User: The target is an OmpA family protein from Burkholderiales, possibly just one domain of it.

Target sequence: MEHDIMNPTRKLLVTTLAAMAAGLAGATAMAADFGTRTPDVKELVEALTPPERTRGIAIVGASAATKTNASMQVGFELGSAQVMARDHVKLERLAQALKSETLRDYRYEVIGHTDSTGPLPLNMRLSKERAESVVAYLSKQGVDASRIVADGKGPHELLNKQRPEAAENRRVEVRLIR

Starting minibinder: MKVSEKDKKIIKELEEILKKLEEINYALLYLLDKYADDEEMKKLATKALYLSMDIYWMINDEVQRRKRR

Here is the predicted structure of the unmutated complex.
């Protein structure tokens, strides 16, 4: 690395770019919700890759407050926790991302979420069972089962707190386990 | 965007249906818990809960859509 030859002007430029990169990292974390869109594999890898830590230097605030996650709406067959066929491509791409060299050494939690409507015990059960169905699908696609765990949080972690009954709160989230 | 008087009436009627569905869901959860050792009741209550909640969300999504008109 040519760090030893940098003059003060180039050190300032590198510092400025690092500050801009830190700002972009924050914007990337906010963009981790894909909604109804089907992300490609690269987008999923980027969303699920932990932020790089500088060697020998702790970056306070960036690592402690930022969750590494990806959220998407996934449809389920009527009267079932089975993922709809039209959304199988979302899980196939997620499996490809999780099997990538970049992500294969990390573990992830698959979290089901509901909106605020309906009985709490039902929302807790349904979110857990739908998360389990997603985990089962990912395992069938070749993701090592020891790397992924299912959880259901019902309405306790709304995506949009200003519209708690909205469909966008009914989602699947993949979250890094450190 | 303002919600029309027709939409307000429809929303109110749909919300009454949601309330009734919520009551049904609580009753089904009660049966599921009470008869947890009965395999046939577990299958019935589980299937019924999934179906009822799918209907609930279908109706609630329509309510929210009309509120945003």
């Amino acid at each position: 690395m040519e760090h030893d030859i940098m003059n003060p002007t180039r050190k300032l430029l590198v510092t400025t770019l690092a500050a801009m990169a830190a700002g972009l990292a924050g914007a990337t974390a906010m963009a981790a919700d894909f909604g109804t869109r089907t992300p490609d594999v690269k987008e999923l890898v980027e969303a699920l890759t932990p932020p790089e830590r500088t060697r020998g230097i702790a970056i306070v605030g960036a690592s402690a407050a930022t969750k590494t996650n990806a959220s998407m709406q996934v449809g389920f067959e009527l009267g079932s926790a089975q993922v709809m066929a039209r959304d199988h491509v979302k899980l196939e791409r997620l499996a490809q991302a999780l099997k990538s060299e970049t992500l294969r050494d990390y573990r992830y939690e698959v979290i089901g979420h509901t909106d605020s409507t309906g009985p709490l015990p039902l929302n807790m059960r349904l979110s857990k069972e739908r998360a389990e169905s997603v985990v089962a699908y990912l395992s069938k696609q070749g993701v090592d089962a020891s790397r992924i765990v299912a959880d259901g949080k019902g309405p306790h972690e709304l995506l949009n707190k200003q519209r708690p009954e909205a469909a966008e709160n009914r989602r699947v989230e993949v979250r890094l386990i450190r | 965007m303002k919600v029309s008087e027709k939409d307000k009436k429809i929303i109110k009627e749909l919300e009454e249906i949601l309330k009734k569905l919520e009551e049904i869901n609580y009753a089904l959860l009660y049966l599921l818990d009470k008869y947890a050792d009965d395999e046939e009741m577990k299958k019935l209550a589980t299937k019924a809960l999934y179906l009822s909640m799918d209907i609930y969300w279908m109706i609630n999504d329509e309510v929210q859509r009309r509120k945003r008109r």

All structures and binding outcomes here are computed, and none has been measured.

Does the binder mutation Y50G strengthen binding to the target?

Reply: No, predicted binding gets weaker. Glycine removes a large aromatic side chain from the binder's second helix and tends to destabilize helices, so either effect could contribute. Neither the starting design nor this mutant settles reliably on the target, so no particular contact can be blamed. The starting design remains the baseline.

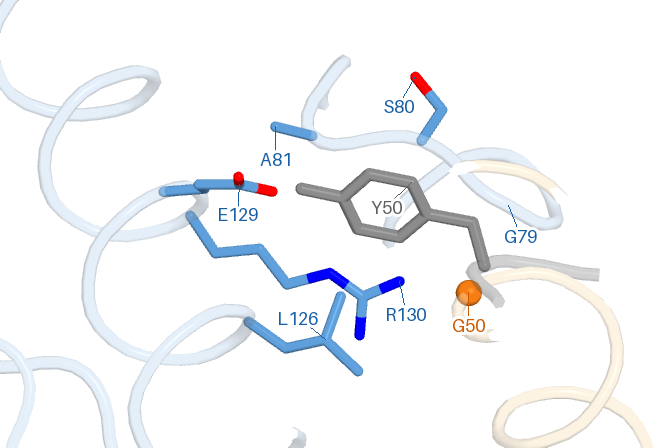
Y50G is shown near target G79, S80, A81, L126 and E129, with the old side chain in gray, the new one in orange and target residues in blue. The close-ups each come from a single predicted structure, whose polar contacts are dashed; the text follows the consensus of the predictions, so the two can differ.

User: Does the mutant with Y26F and D61E lose or gain affinity relative to the baseline?

Reply: It loses predicted affinity. Y26F removes a hydroxyl from the binder's first helix, and D61E lengthens an acidic side chain in the second. Both are conservative, but the binder's placement is still uncertain and contacts cannot explain the loss.

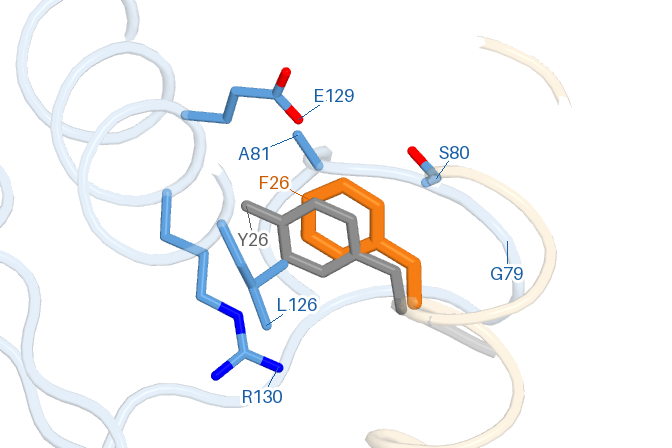
Y26F is shown with target G79, S80, A81, L126 and E129, with the old binder overlaid on the new pose.

User: Do Y50H and W57D together disrupt the binder's association with the target?

Reply: Yes, association is predicted to suffer. The second helix trades tyrosine for a smaller ring, and tryptophan for a short, charged side chain. Losing that much aromatic surface could be costly, but no dependable binding mode emerges and the two effects cannot be separated.

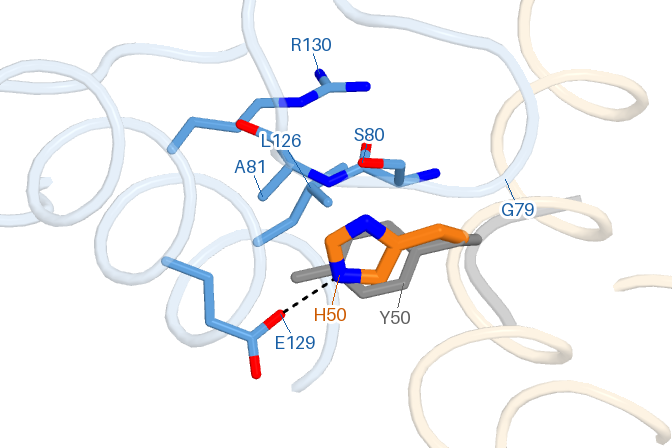
Y50H is shown with target G79, S80, A81, L126, E129 and R130.

User: Does M53Y help or hurt?

Reply: It hurts, according to the prediction. A flexible methionine in the middle of the second helix becomes a bulkier, stiffer tyrosine. The ring may be harder to accommodate, though that is a guess while the binder has no well-defined position.

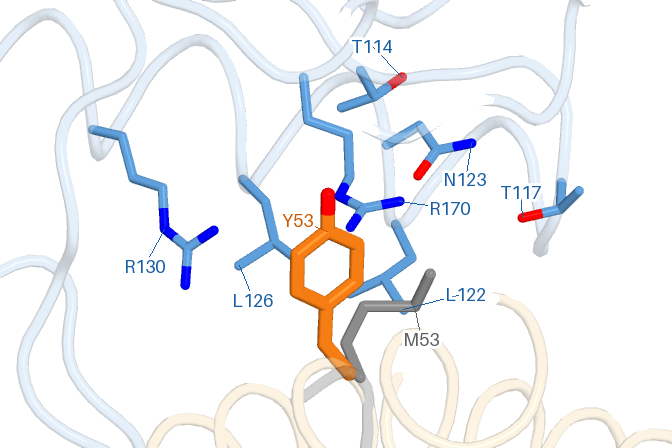
M53Y is shown with target T117, L122, N123, L126 and R130.

User: Do L51Y and W57L strengthen binding?

Reply: No, computed binding gets weaker. The second helix gains an aromatic ring at position 51 and loses one at 57. The docking remains too uncertain to say which matters, and the starting design stays the baseline.

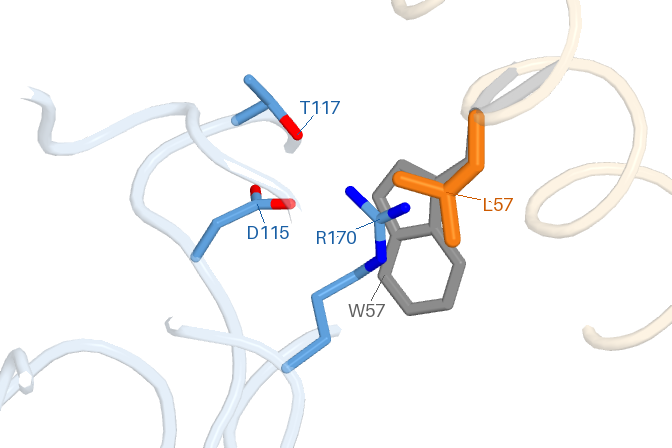
W57L is shown with target D115, T117 and R170, with the old binder superimposed on the new pose.

User: Is affinity lost or gained with R68Y?

Reply: The model predicts a gain, and the binder now takes up a well-defined position. Y68, in the loop at the binder's C-terminal end, rests against target R163. A tyrosine ring can lie along an arginine side chain, whereas the original arginine would bring positive charge toward positive charge. That plausibly explains the improvement, although the starting design offers no reliable contacts for comparison. R68Y is carried forward into the new baseline.

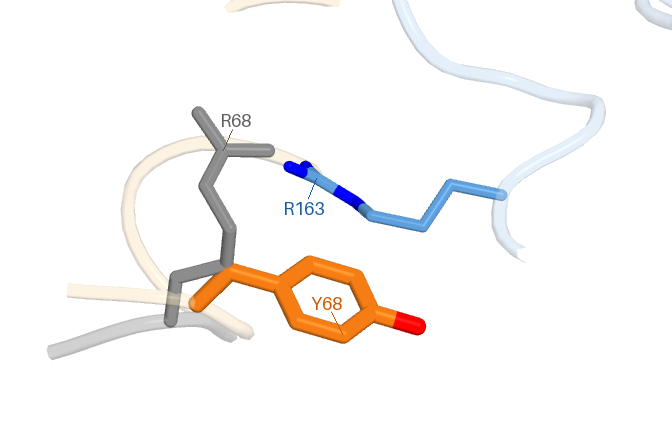
R68Y is shown beside target R163, with the old binder overlaid on the new pose.

User: Does W57H disrupt association?

Reply: No, predicted association is essentially unaffected. Binder W57 lies against target T114, L126 and R170, while the smaller histidine keeps only the R170 contact. This suggests that a ring beside that arginine is enough here, and that tryptophan's extra reach adds little. The baseline keeps W57.

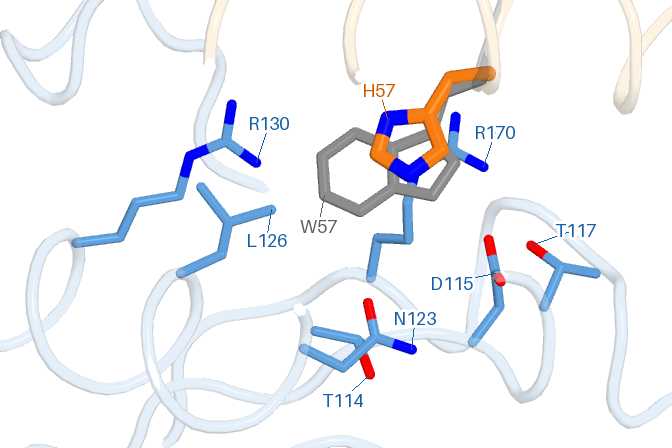
W57H is shown with target T114, L126, R130 and R170.

User: Does combining Y26P with R65Y help or hurt?

Reply: Neither, as modelled. Binder Y26 leans on target P119, and proline gives up that contact. Position 65 makes no consistent contact as either residue. Elsewhere, binder M53 gains contact with target G118 and binder W57 forms a hydrogen bond to target T117, while binder N25, Y50 and Y56 lose touch with target L122, A81 and G118, respectively. These shifts may offset each other, even though proline usually strains a helix. Neither mutation is kept.

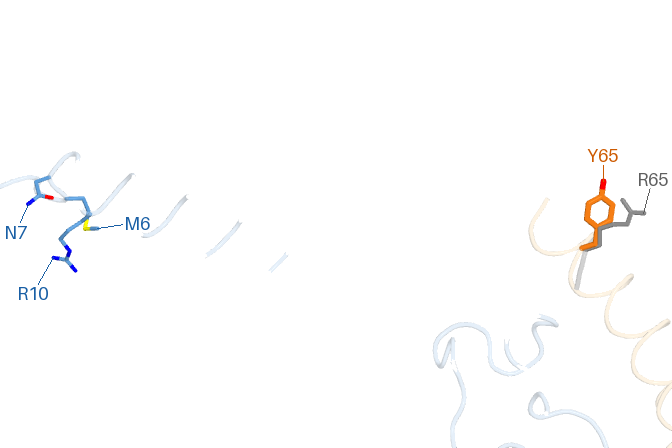
R65Y is shown with target M6, N7 and R10.

User: Do Y26L and L51S strengthen binding?

Reply: No, predicted binding gets weaker, and the binder's placement becomes uncertain again. In the baseline, binder Y26 meets target P119, and binder L51 covers the target loop at L78 and G79. A small, polar serine offers little of leucine's hydrophobic surface. Since the Y26P mutant tolerates losing the tyrosine, L51S is the likelier cause, but it is not tested alone.

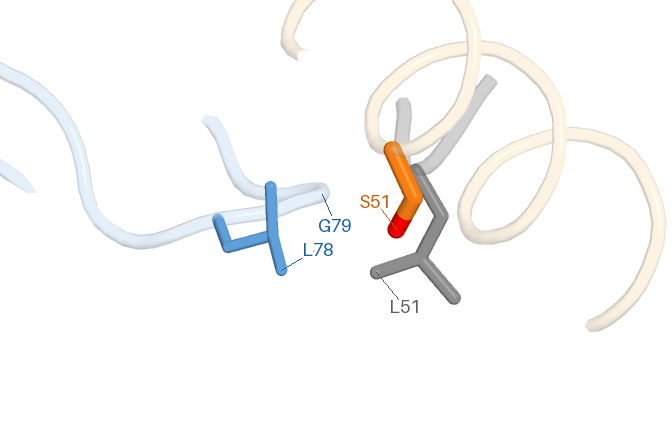
L51S is shown with target L78 and G79.

User: Does D54Y lose or gain affinity relative to the baseline?

Reply: It loses computed affinity. Binder D54 sits against target L78, hydrogen-bonds to the G79 backbone and forms a salt bridge with R130. With tyrosine, no reliable binding mode remains. A large ring probably cannot fit where a short polar side chain reaches the loop's backbone, and it also removes the charge.

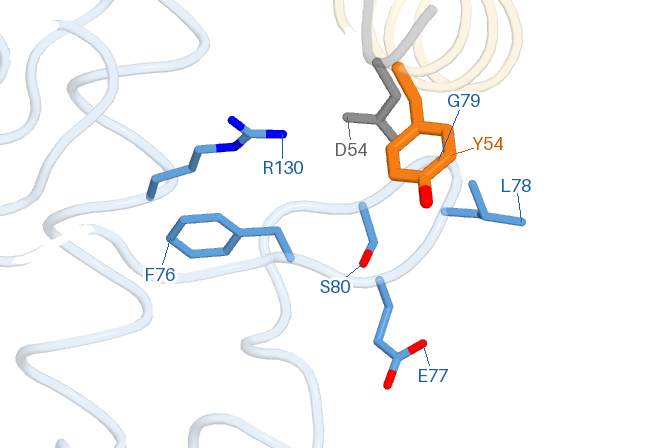
D54Y is shown with target L78, G79, S80 and R130.

User: Do D54N and N60S disrupt association?

Reply: No, modelled association stays about the same. Binder N54 keeps the contact with target L78 and the hydrogen bond to the G79 backbone, but has no salt bridge to R130. Binder N60 hydrogen-bonds to the backbone of target E165, whereas S60 only grazes target T117. Binder W57 also loses target T114. Taken with D54Y, this suggests that compact size and hydrogen bonding matter more than charge at position 54. The baseline is unchanged.

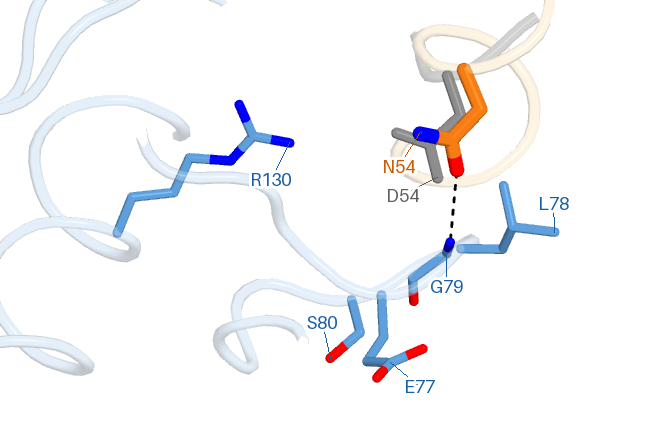
D54N is shown with target L78, G79, S80 and R130.

User: Do D61A and Y68D help or hurt?

Reply: They hurt in the prediction, which no longer places the binder reliably. D61A removes a salt bridge with target R170, and Y68D removes the ring lying against target R163. Aspartate might be expected to suit an arginine, but any such attraction fails to make up for the combined losses. Either mutation, or both, could be responsible.

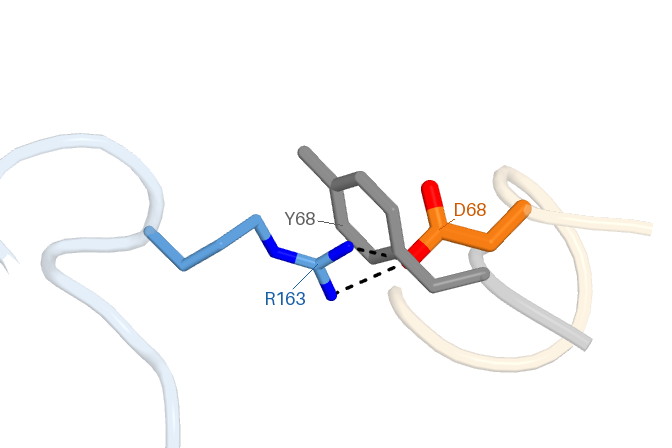
Y68D is shown beside target R163.

User: Do Y50H and Y56M strengthen binding?

Reply: Yes, they strengthen predicted binding. Like the tyrosine, binder H50 fits against target G79, S80, A81 and L126 and hydrogen-bonds to E129, though it no longer presses against that glutamate. Binder M56 keeps the tyrosine's contacts with target T117 and G118. Meanwhile, binder M53 gains contact with both of those residues, and binder W57 with target T117.

Slimmer side chains may let the helix settle closer to this target loop, but neither mutation can take sole credit. The earlier loss with Y50H comes with a different partner, W57D, and without Y68. Y50H and Y56M both join the baseline.

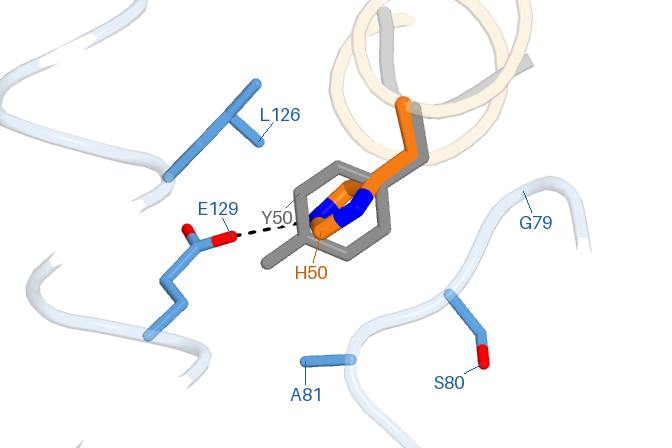
Y50H is shown with target G79, S80, A81, L126 and E129.

User: Is affinity lost or gained with L29S?

Reply: Predicted affinity is lost. Binder L29, in the first helix, only brushes target P121 and L122, and serine makes no lasting contact. Binder M53 also loses target T117. Leucine may matter both as cover for this hydrophobic patch and as support for neighboring binder side chains, which would explain why so light a contact is costly to remove.

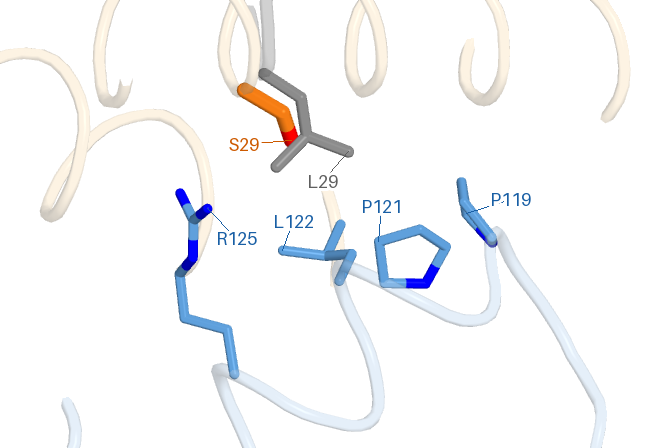
L29S is shown with target P119, P121, L122 and R125.

User: Does N60Q disrupt association?

Reply: No, association is predicted to improve. Both amides touch and hydrogen-bond to target T117. The longer glutamine lies against target E165 in place of asparagine's hydrogen bond to that residue's backbone. An unfavorable approach between two acids, binder D61 and target D115, also disappears. That relief, along with glutamine's greater reach and helix preference, may explain the gain. N60Q enters the baseline.

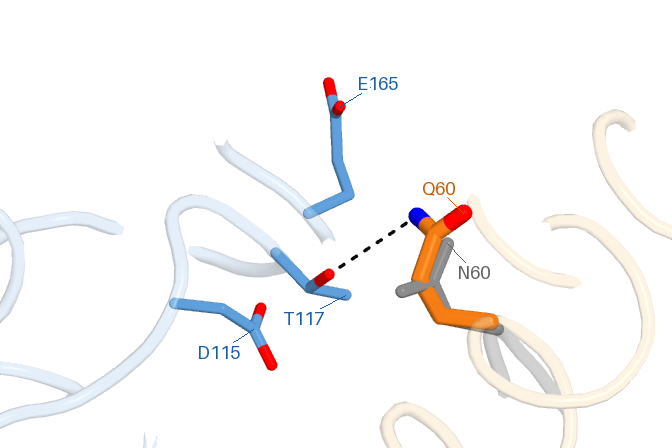
N60Q is shown with target D115, T117 and E165.

User: Do K47S and L51D help or hurt?

Reply: They hurt badly in the model. Binder K47 only skims target L78 and G79, and S47 still skims G79. Binder L51 covers both residues, while D51 replaces that with a hydrogen bond to the G79 backbone. Binder H50 loses target A81, and binder W57 shifts from target R130 to L126. Putting a charge where leucine covers the loop is the likelier problem, consistent with the L51S mutant, though K47S may contribute.

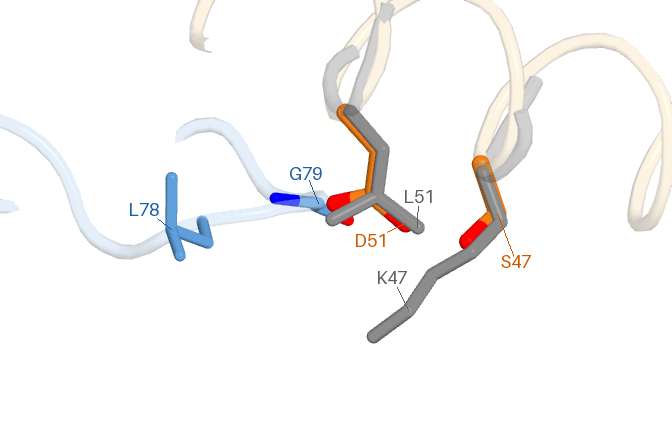
L51D and K47S are shown with target L78 and G79.

User: Do N25Q and M53A strengthen binding?

Reply: Yes, computed binding gets stronger. Binder Q25 keeps asparagine's contacts with target P119 and L122. Binder M53 touches target T117, G118, L122 and L126, while A53 touches only L126. Binder W57 gains target L126 but loses T114 and T117, and binder M56 loses target G118.

The contacts alone do not explain the gain. Alanine may relieve crowding, which would fit the loss with M53Y, and both new residues favor helices. Their contributions cannot be separated, and both are carried forward.

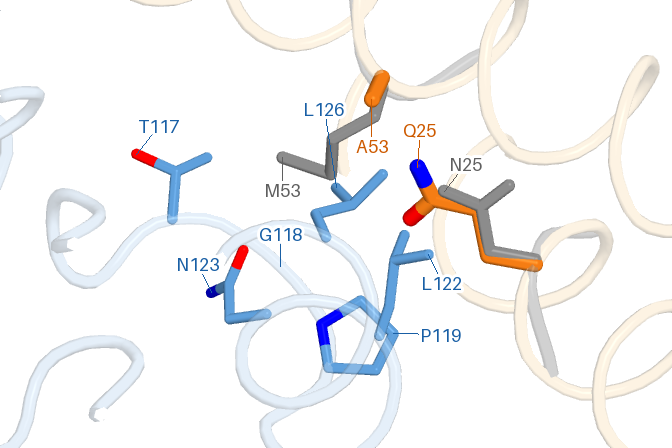
M53A and N25Q are shown with target T117, G118, P119, L122 and L126.

User: Does L32Y lose or gain affinity relative to the baseline?

Reply: Neither, by the prediction. Leucine and tyrosine at this position in the first helix both lie against target R125. Either can apparently cover the arginine's hydrocarbon portion, and the ring brings no clear benefit. The baseline keeps L32.

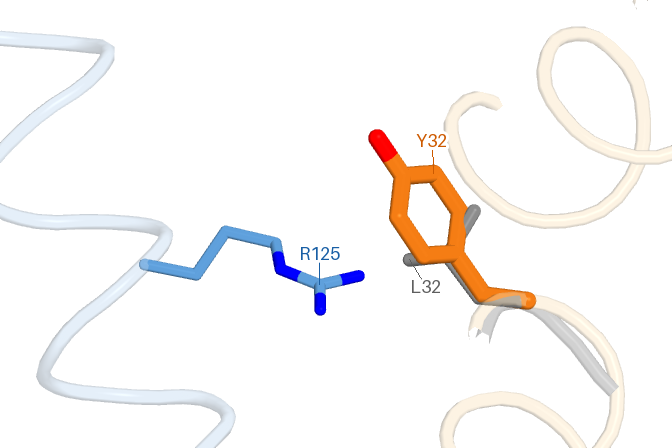
L32Y is shown beside target R125, with the old binder superimposed on the new pose.

User: Which design is best overall?

Reply: The one carrying N25Q, Y50H, M53A, Y56M, N60Q and R68Y. Its predicted binding is far better than the starting design's, and its interface is modelled with confidence.

Its sequence is: MKVSEKDKKIIKELEEILKKLEEIQYALLYLLDKYADDEEMKKLATKALHLSADIMWMIQDEVQRRKYR

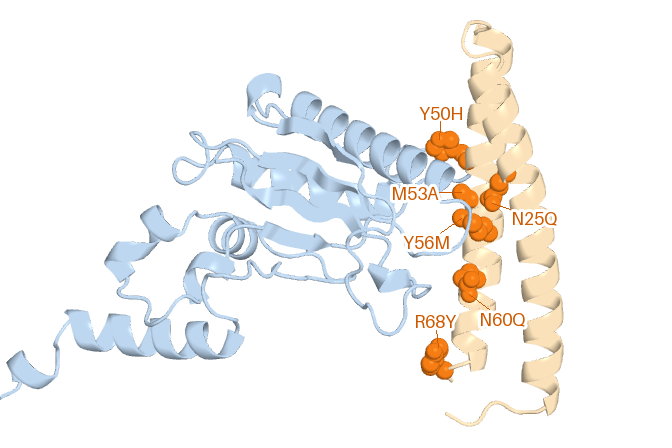
The whole final complex is shown with the target in pale blue, the binder in pale orange and the side chains that differ from the start as orange spheres.

User: What does this target want from a binder?

Reply: The predictions favor a second helix that mixes hydrophobic cover with compact polar side chains. At the target's L78 to A81 loop, they favor binder L51 for cover, a short hydrogen-bonding residue such as aspartate or asparagine at 54, and H50, which also hydrogen-bonds to target E129. Binder A53 and W57 meet target L126, with W57 also reaching target R130 and R170, although histidine is tolerated at 57. Binder M56 rests on target T117.

Toward the binder's C-terminus, the predictions favor Q60 against target T117 and E165, and a tyrosine at 68 against target R163. Binder D61 pairs with target R170, and binder Q64 hydrogen-bonds to target R163. The first helix covers target P119, P121 and L122 with binder E22, Q25, Y26 and L29, aided by L49 from the second. Position 32 accepts leucine or tyrosine against target R125.

The predictions argue against tyrosine at 53 or 54, glycine at 50 and serine at 29. They also disfavor small polar or charged residues at 51 and giving up D61 and Y68 together, though those warnings rest on paired mutations.